Nanobody designs against a CARD domain-containing protein

The target was a CARD domain-containing protein from unclassified Candidatus Bathyarchaeota.

Target sequence, possibly one domain of the protein: MARGERRRLLEGIVVLIRDTTWKCGRVERTVLEFLRNDIKGRGRARIKDMLERLEADGHKRSEFLDAIKRLEKRRIVKIMMPDSA

Starting nanobody, numbered sequentially along the chain: DVQLVESGGGLVQPGGSLRLSCAYSGSNININDVDWYRQAPGKERELVAGIKRNVFSDADSTNYADSVKGRFTISRDSAKNTVYLQMNSLKPEDTAVYYCNARNRLSLSPYNYWGQGTQVTVSS

All structures and binding outcomes described here were computed, not measured.

Design 1. Changing binder Phe56 to Tyr in CDR2 reduced predicted binding. The phenyl ring had rested among target Val27, Ala56, Lys60, Glu63 and Phe64. The variant could not be placed reliably, but a hydroxyl may have been costly to bury in this partly nonpolar pocket. The starting nanobody remained the parent sequence.

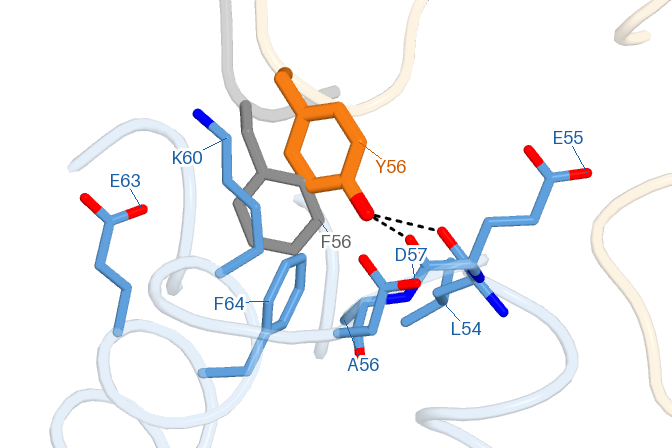
Binder Phe56 to Tyr, with the old side chain gray, the new one orange, and target residues including Lys60, Glu63 and Phe64 blue. The close-ups each come from a single predicted structure, whose polar contacts are dashed; the text follows the consensus of the predictions, so the two can differ.

Design 2. Binder Ser57 to Val in CDR2, with Leu106 to Ala in CDR3, greatly reduced predicted binding and was dropped. Ser57 had only grazed target Arg26, whereas Leu106 had lain against target Thr30, Glu33 and Phe34. No dependable complex emerged, and neither replacement could be blamed alone.

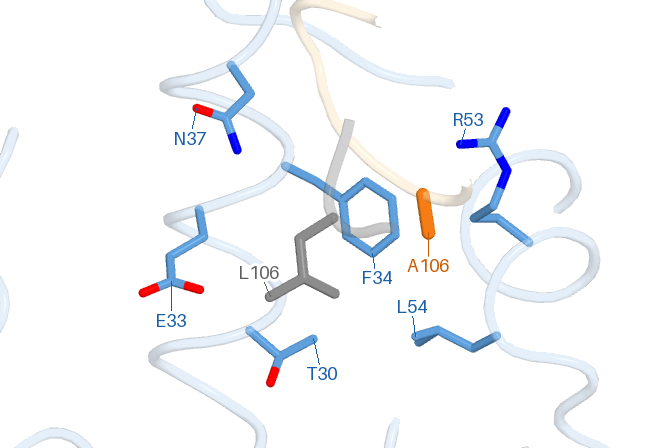
Binder Leu106 to Ala, overlaid on the parent's pose, near target Thr30, Glu33 and Phe34.

Design 3. With binder Leu108 to Val in CDR3, predicted binding was reduced. Leucine had reached target Phe34, Ala45 and Asp49. The shorter, beta-branched valine perhaps could not span that surface, although its placement was uncertain. Leucine stayed.

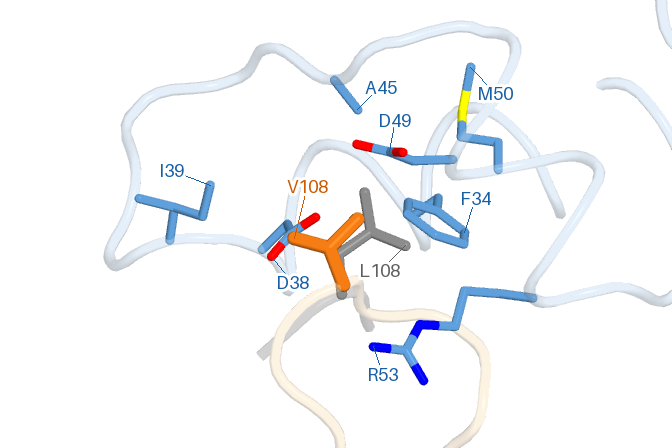
Binder Leu108 to Val beside target Phe34, Ala45 and Asp49.

Design 4. Together, binder Ile31 to Tyr in CDR1 and Arg105 to Ile in CDR3 improved predicted binding. Tyr31 leaned on target Glu33, where isoleucine had made no lasting contact. Ile105 gave up arginine's hydrogen bond to the target Arg53 backbone, while binder Asn104 and Leu108 gained contacts with that residue. Added aromatic packing or less repulsion between arginines could have helped. Both replacements entered the parent sequence.

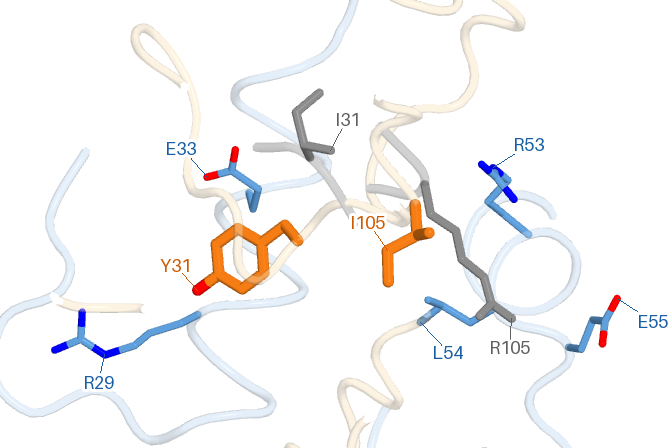
Binder Ile31 to Tyr and Arg105 to Ile, with target Glu33, Arg53 and Leu54.

Design 5. Binder Phe56 to Leu reduced predicted binding and was not kept. Leucine held the backbone hydrogen bond to target Arg26 and still met Leu54 and Lys60, but lost target Val27, Ala56 and Phe64. Taken with the tyrosine result, this suggested a pocket suited to a full, nonpolar ring.

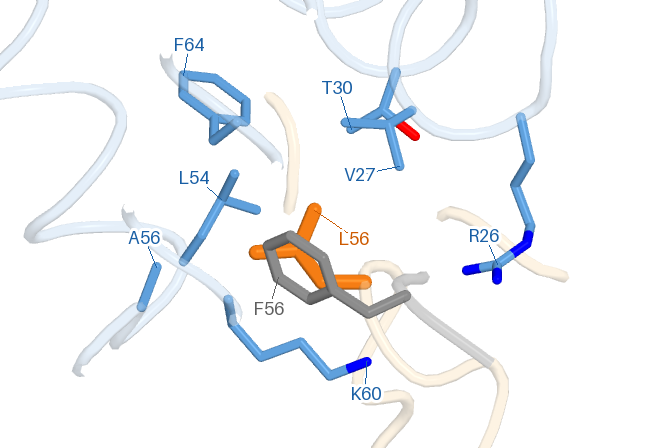
Binder Phe56 to Leu among target Val27, Leu54, Lys60 and Phe64.

Design 6. The CDR1 replacements Asn28 to Gly and Asn32 to Ile improved predicted binding and were carried forward. Neither position touched the target steadily, before or after. Elsewhere, binder Val55 gained a backbone hydrogen bond to target Arg26, binder Arg103 approached the like-charged target Arg53, and binder Tyr31 left target Glu33. These mixed changes did not explain the gain, which may have come from loop shape.

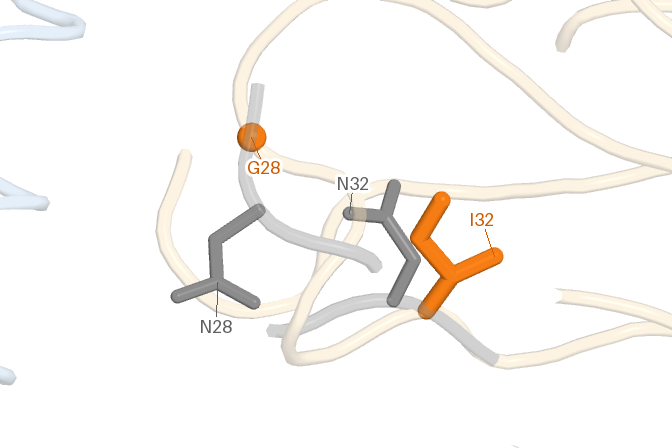
Binder Asn28 to Gly and Asn32 to Ile, with no target residue near enough to draw.

Design 7. Binder Leu106 to Ala, now made alone, improved predicted binding and joined the parent sequence. Alanine kept target Glu33 and the backbone hydrogen bond to Asn37 while giving up Thr30 and Phe34. Binder Tyr31 settled onto target Thr30 and Glu33, and binder Phe56 reached target Glu63, though binder Val55 lost its hydrogen bond. The small side chain plausibly made room for Tyr31, which design 2 had lacked.

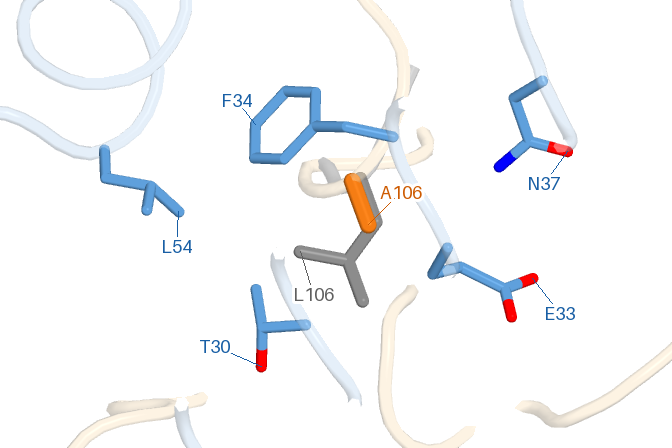
Binder Leu106 to Ala beside target Thr30, Glu33, Phe34 and Asn37.

Design 8. After the CDR3 replacements Ala106 to Phe and Ser109 to Arg, predicted binding was sharply reduced. Phe106 covered more of the target helix, but binder Tyr31 lost target Thr30 and Glu33, and binder Val55 also lost Thr30, suggesting crowding. Arg109 stayed against target Ile39 without serine's backbone hydrogen bond to Arg53. Either replacement could have been responsible, and both were discarded.

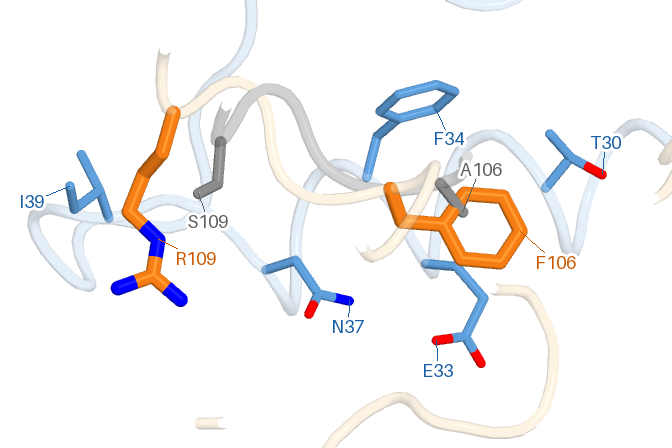
Binder Ala106 to Phe and Ser109 to Arg, with target Thr30, Glu33, Phe34 and Ile39.

Design 9. Binder Ser57 to Val left predicted binding essentially unchanged. Both side chains merely brushed target Arg26, and serine was retained. Since neither replacement from design 2 was harmful alone in these later backgrounds, that loss probably depended on their combination or on the surrounding sequence.

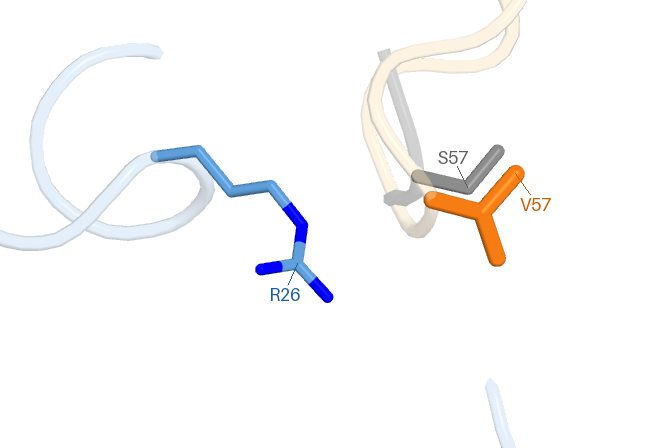
Binder Ser57 to Val near target Arg26.

Design 10. Pairing Ser107 to Ala with Leu108 to His in CDR3 greatly reduced predicted binding, so the parent sequence stood. Ser107 had contacted target Asn37 and Arg53, and Leu108 had nestled against target Phe34, Asp49 and Arg53. Polar histidine may have suited that site poorly, but the variant had no reliable pose and the two effects were not separated.

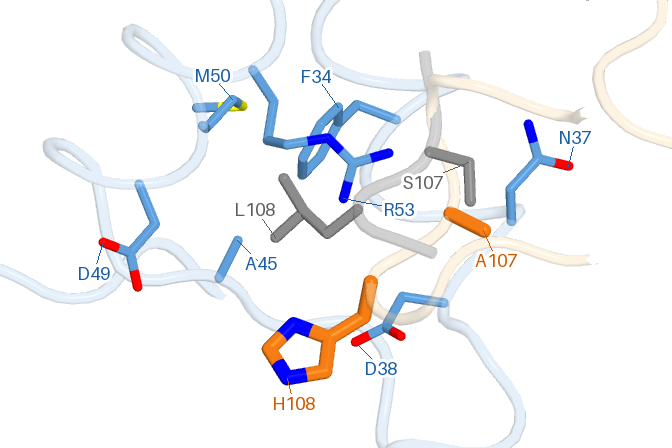
Binder Ser107 to Ala and Leu108 to His, with target Phe34, Asn37, Asp49 and Arg53.

Design 11. Binder Ile29 to Phe in CDR1 improved predicted binding and was adopted. Neither residue made steady contact with the target, so the interface offered no direct explanation. The larger ring may have supported the loop carrying Tyr31.

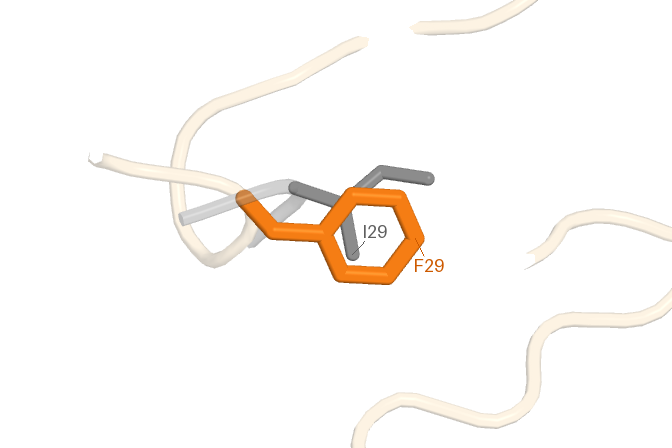
Binder Ile29 to Phe, with no target residue within drawing distance.

Design 12. Reverting binder Ala106 to Leu strongly reduced predicted binding. Leucine added target Thr30 to the Glu33 and Phe34 contacts that alanine now made. However, binder Tyr31 lost target Thr30 and Glu33, and binder Phe56 lost target Glu63. This single replacement supported the idea that bulk at 106 competed with Tyr31 for one patch of helix. Alanine stayed.

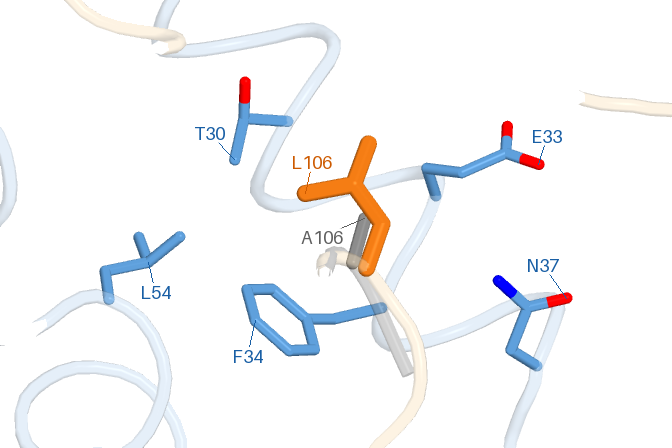
Binder Ala106 to Leu against target Thr30, Glu33 and Phe34.

Design 13. With Ser109 to Pro and Pro110 to Leu in CDR3, predicted binding was about the same. Pro109 still met target Ile39, and Leu110 rested on target Arg53. Backbone hydrogen bonds to Arg53 disappeared at binder positions 104 and 109 and appeared at 105, while binder Arg103 lost contact with it. The exchanges apparently balanced, and the pair was not adopted.

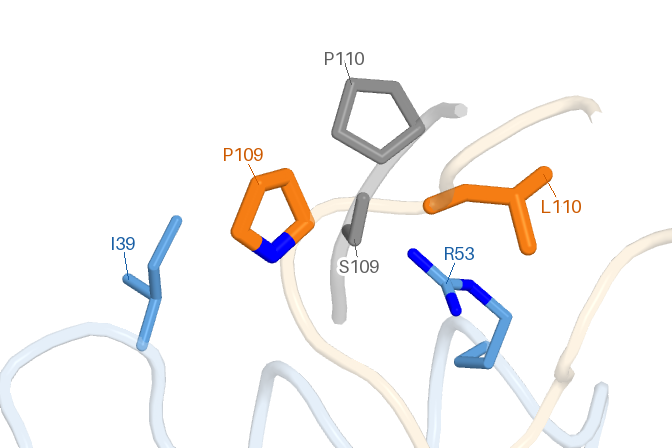
Binder Ser109 to Pro and Pro110 to Leu, with target Ile39 and Arg53.

Design 14. Binder Ile105 to Tyr greatly reduced predicted binding and was rejected. Isoleucine had only skimmed target Phe34, Arg53 and Leu54, so lost contacts explained little. The variant could not be positioned with confidence; its rigid ring may have disturbed the fit of CDR3.

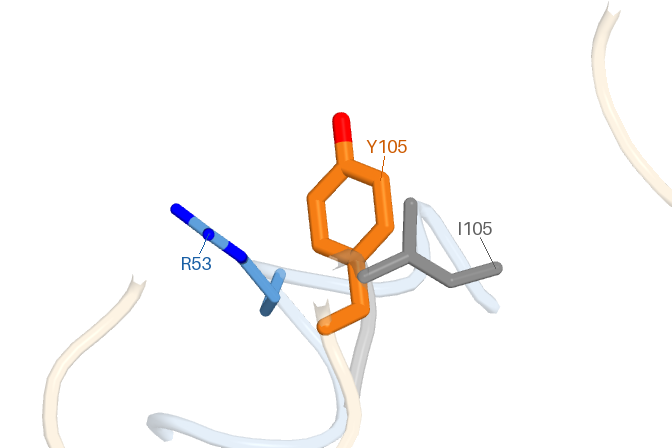
Binder Ile105 to Tyr, overlaid on the parent's pose, near target Arg53.

Design 15. Combining binder Tyr31 to Leu with Asp58 to Ser in CDR2 left predicted binding much reduced. Leu31 kept target Thr30 but not Glu33, and neutral Ser58 could not replace aspartate's salt bridge to target Arg26. Binder Ser57 gained a backbone hydrogen bond while Ser109 lost one. Both replacements may have contributed, and neither was kept.

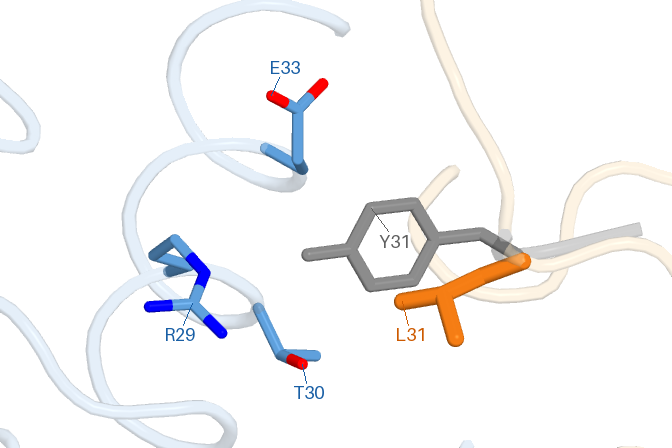
Binder Tyr31 to Leu beside target Arg29, Thr30 and Glu33.

Design 16. Binder Asp58 to Tyr, with Asn104 to Gln in CDR3, severely reduced predicted binding. Asp58 had paired with target Arg26, and Asn104 had made a backbone hydrogen bond to target Arg53. Losing the negative charge was again a plausible cause, but it was not isolated and no trustworthy pose resulted. The parent sequence was retained.

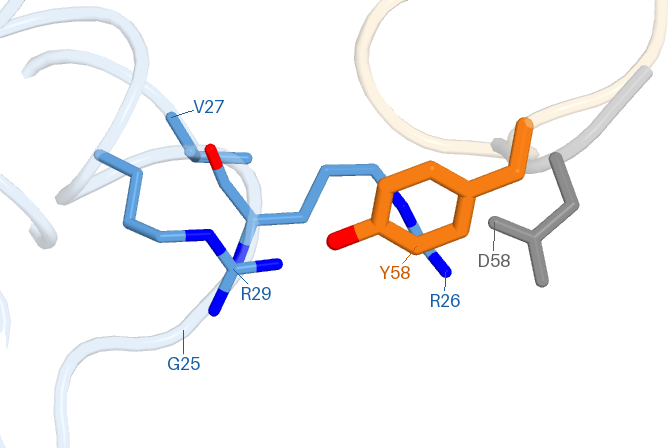
Binder Asp58 to Tyr, overlaid on the parent's pose, near target Arg26 and Arg29.

Design 17. When Asn54 to Asp in CDR2 accompanied Ser107 to Met in CDR3, predicted binding was greatly reduced, and both were dropped. Asn54 had scarcely met target Lys60, while Ser107 had sat against target Asn37 with a backbone hydrogen bond to Arg53. Methionine may have been too long there, although the paired change and uncertain pose left this unresolved.

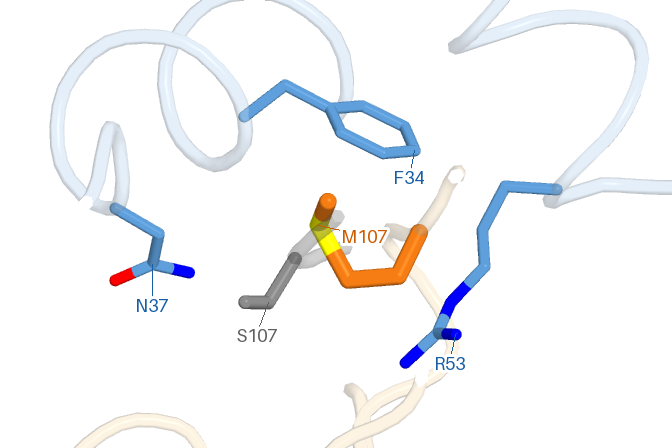
Binder Ser107 to Met, overlaid on the parent's pose, near target Phe34, Asn37 and Arg53.

Design 18. Binder Tyr31 to Ala reduced predicted binding, so tyrosine stayed. Alanine reached neither target Thr30 nor Glu33. Packing also disappeared between binder Ala106 and target Glu33, and between binder Arg103 and target Arg53. The ring therefore seemed both to cover the helix and to help seat CDR3.

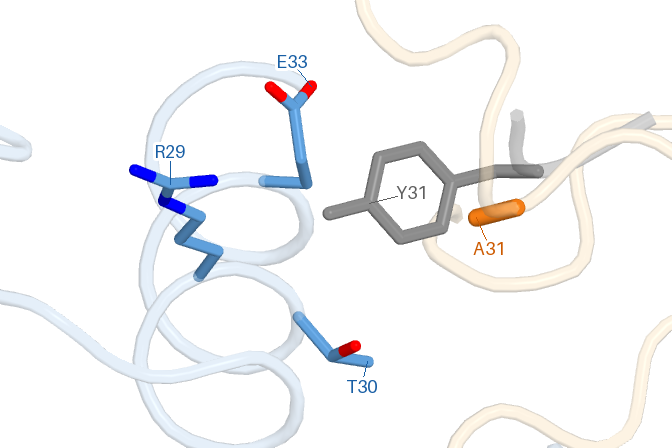
Binder Tyr31 to Ala beside target Arg29, Thr30 and Glu33.

Design 11 was the best overall, with a confidently modelled interface and predicted binding greatly improved over the start. It carried Asn28 to Gly, Ile29 to Phe, Ile31 to Tyr, Asn32 to Ile, Arg105 to Ile and Leu106 to Ala.

Final sequence: DVQLVESGGGLVQPGGSLRLSCAYSGSGFNYIDVDWYRQAPGKERELVAGIKRNVFSDADSTNYADSVKGRFTISRDSAKNTVYLQMNSLKPEDTAVYYCNARNIASLSPYNYWGQGTQVTVSS

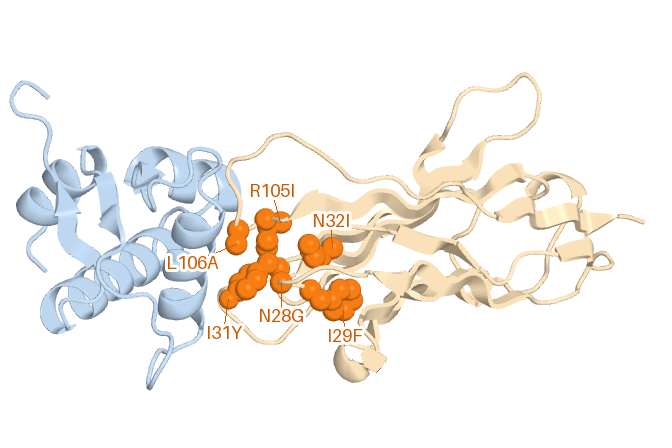
The final complex, with the target pale blue, the binder pale orange, and side chains differing from the start as orange spheres.

The predictions favored two nonpolar binder anchors: Phe56 in the pocket around target Val27 and Phe64, and Leu108 against target Phe34, Asp49 and Arg53. Smaller or more polar residues were disfavored at both. Over target Thr30 and Glu33, they favored an aromatic binder Tyr31 paired with a small Ala106. Binder Val55 added nonpolar packing, and Asp58 supplied a negative charge opposite target Arg26, though its value was tested only in paired replacements.

CDR3 held target Asn37 and Arg53 through backbone hydrogen bonds at binder positions 104, 106, 107 and 109. The predictions argued against bulk at 106 once Tyr31 was present, against tyrosine at 105 and, less certainly, against replacing Ser107. They tolerated Val57 and the Pro109 and Leu110 pair. They also favored Phe29 and the Gly28 and Ile32 pair in CDR1, even though none of these steadily touched the target.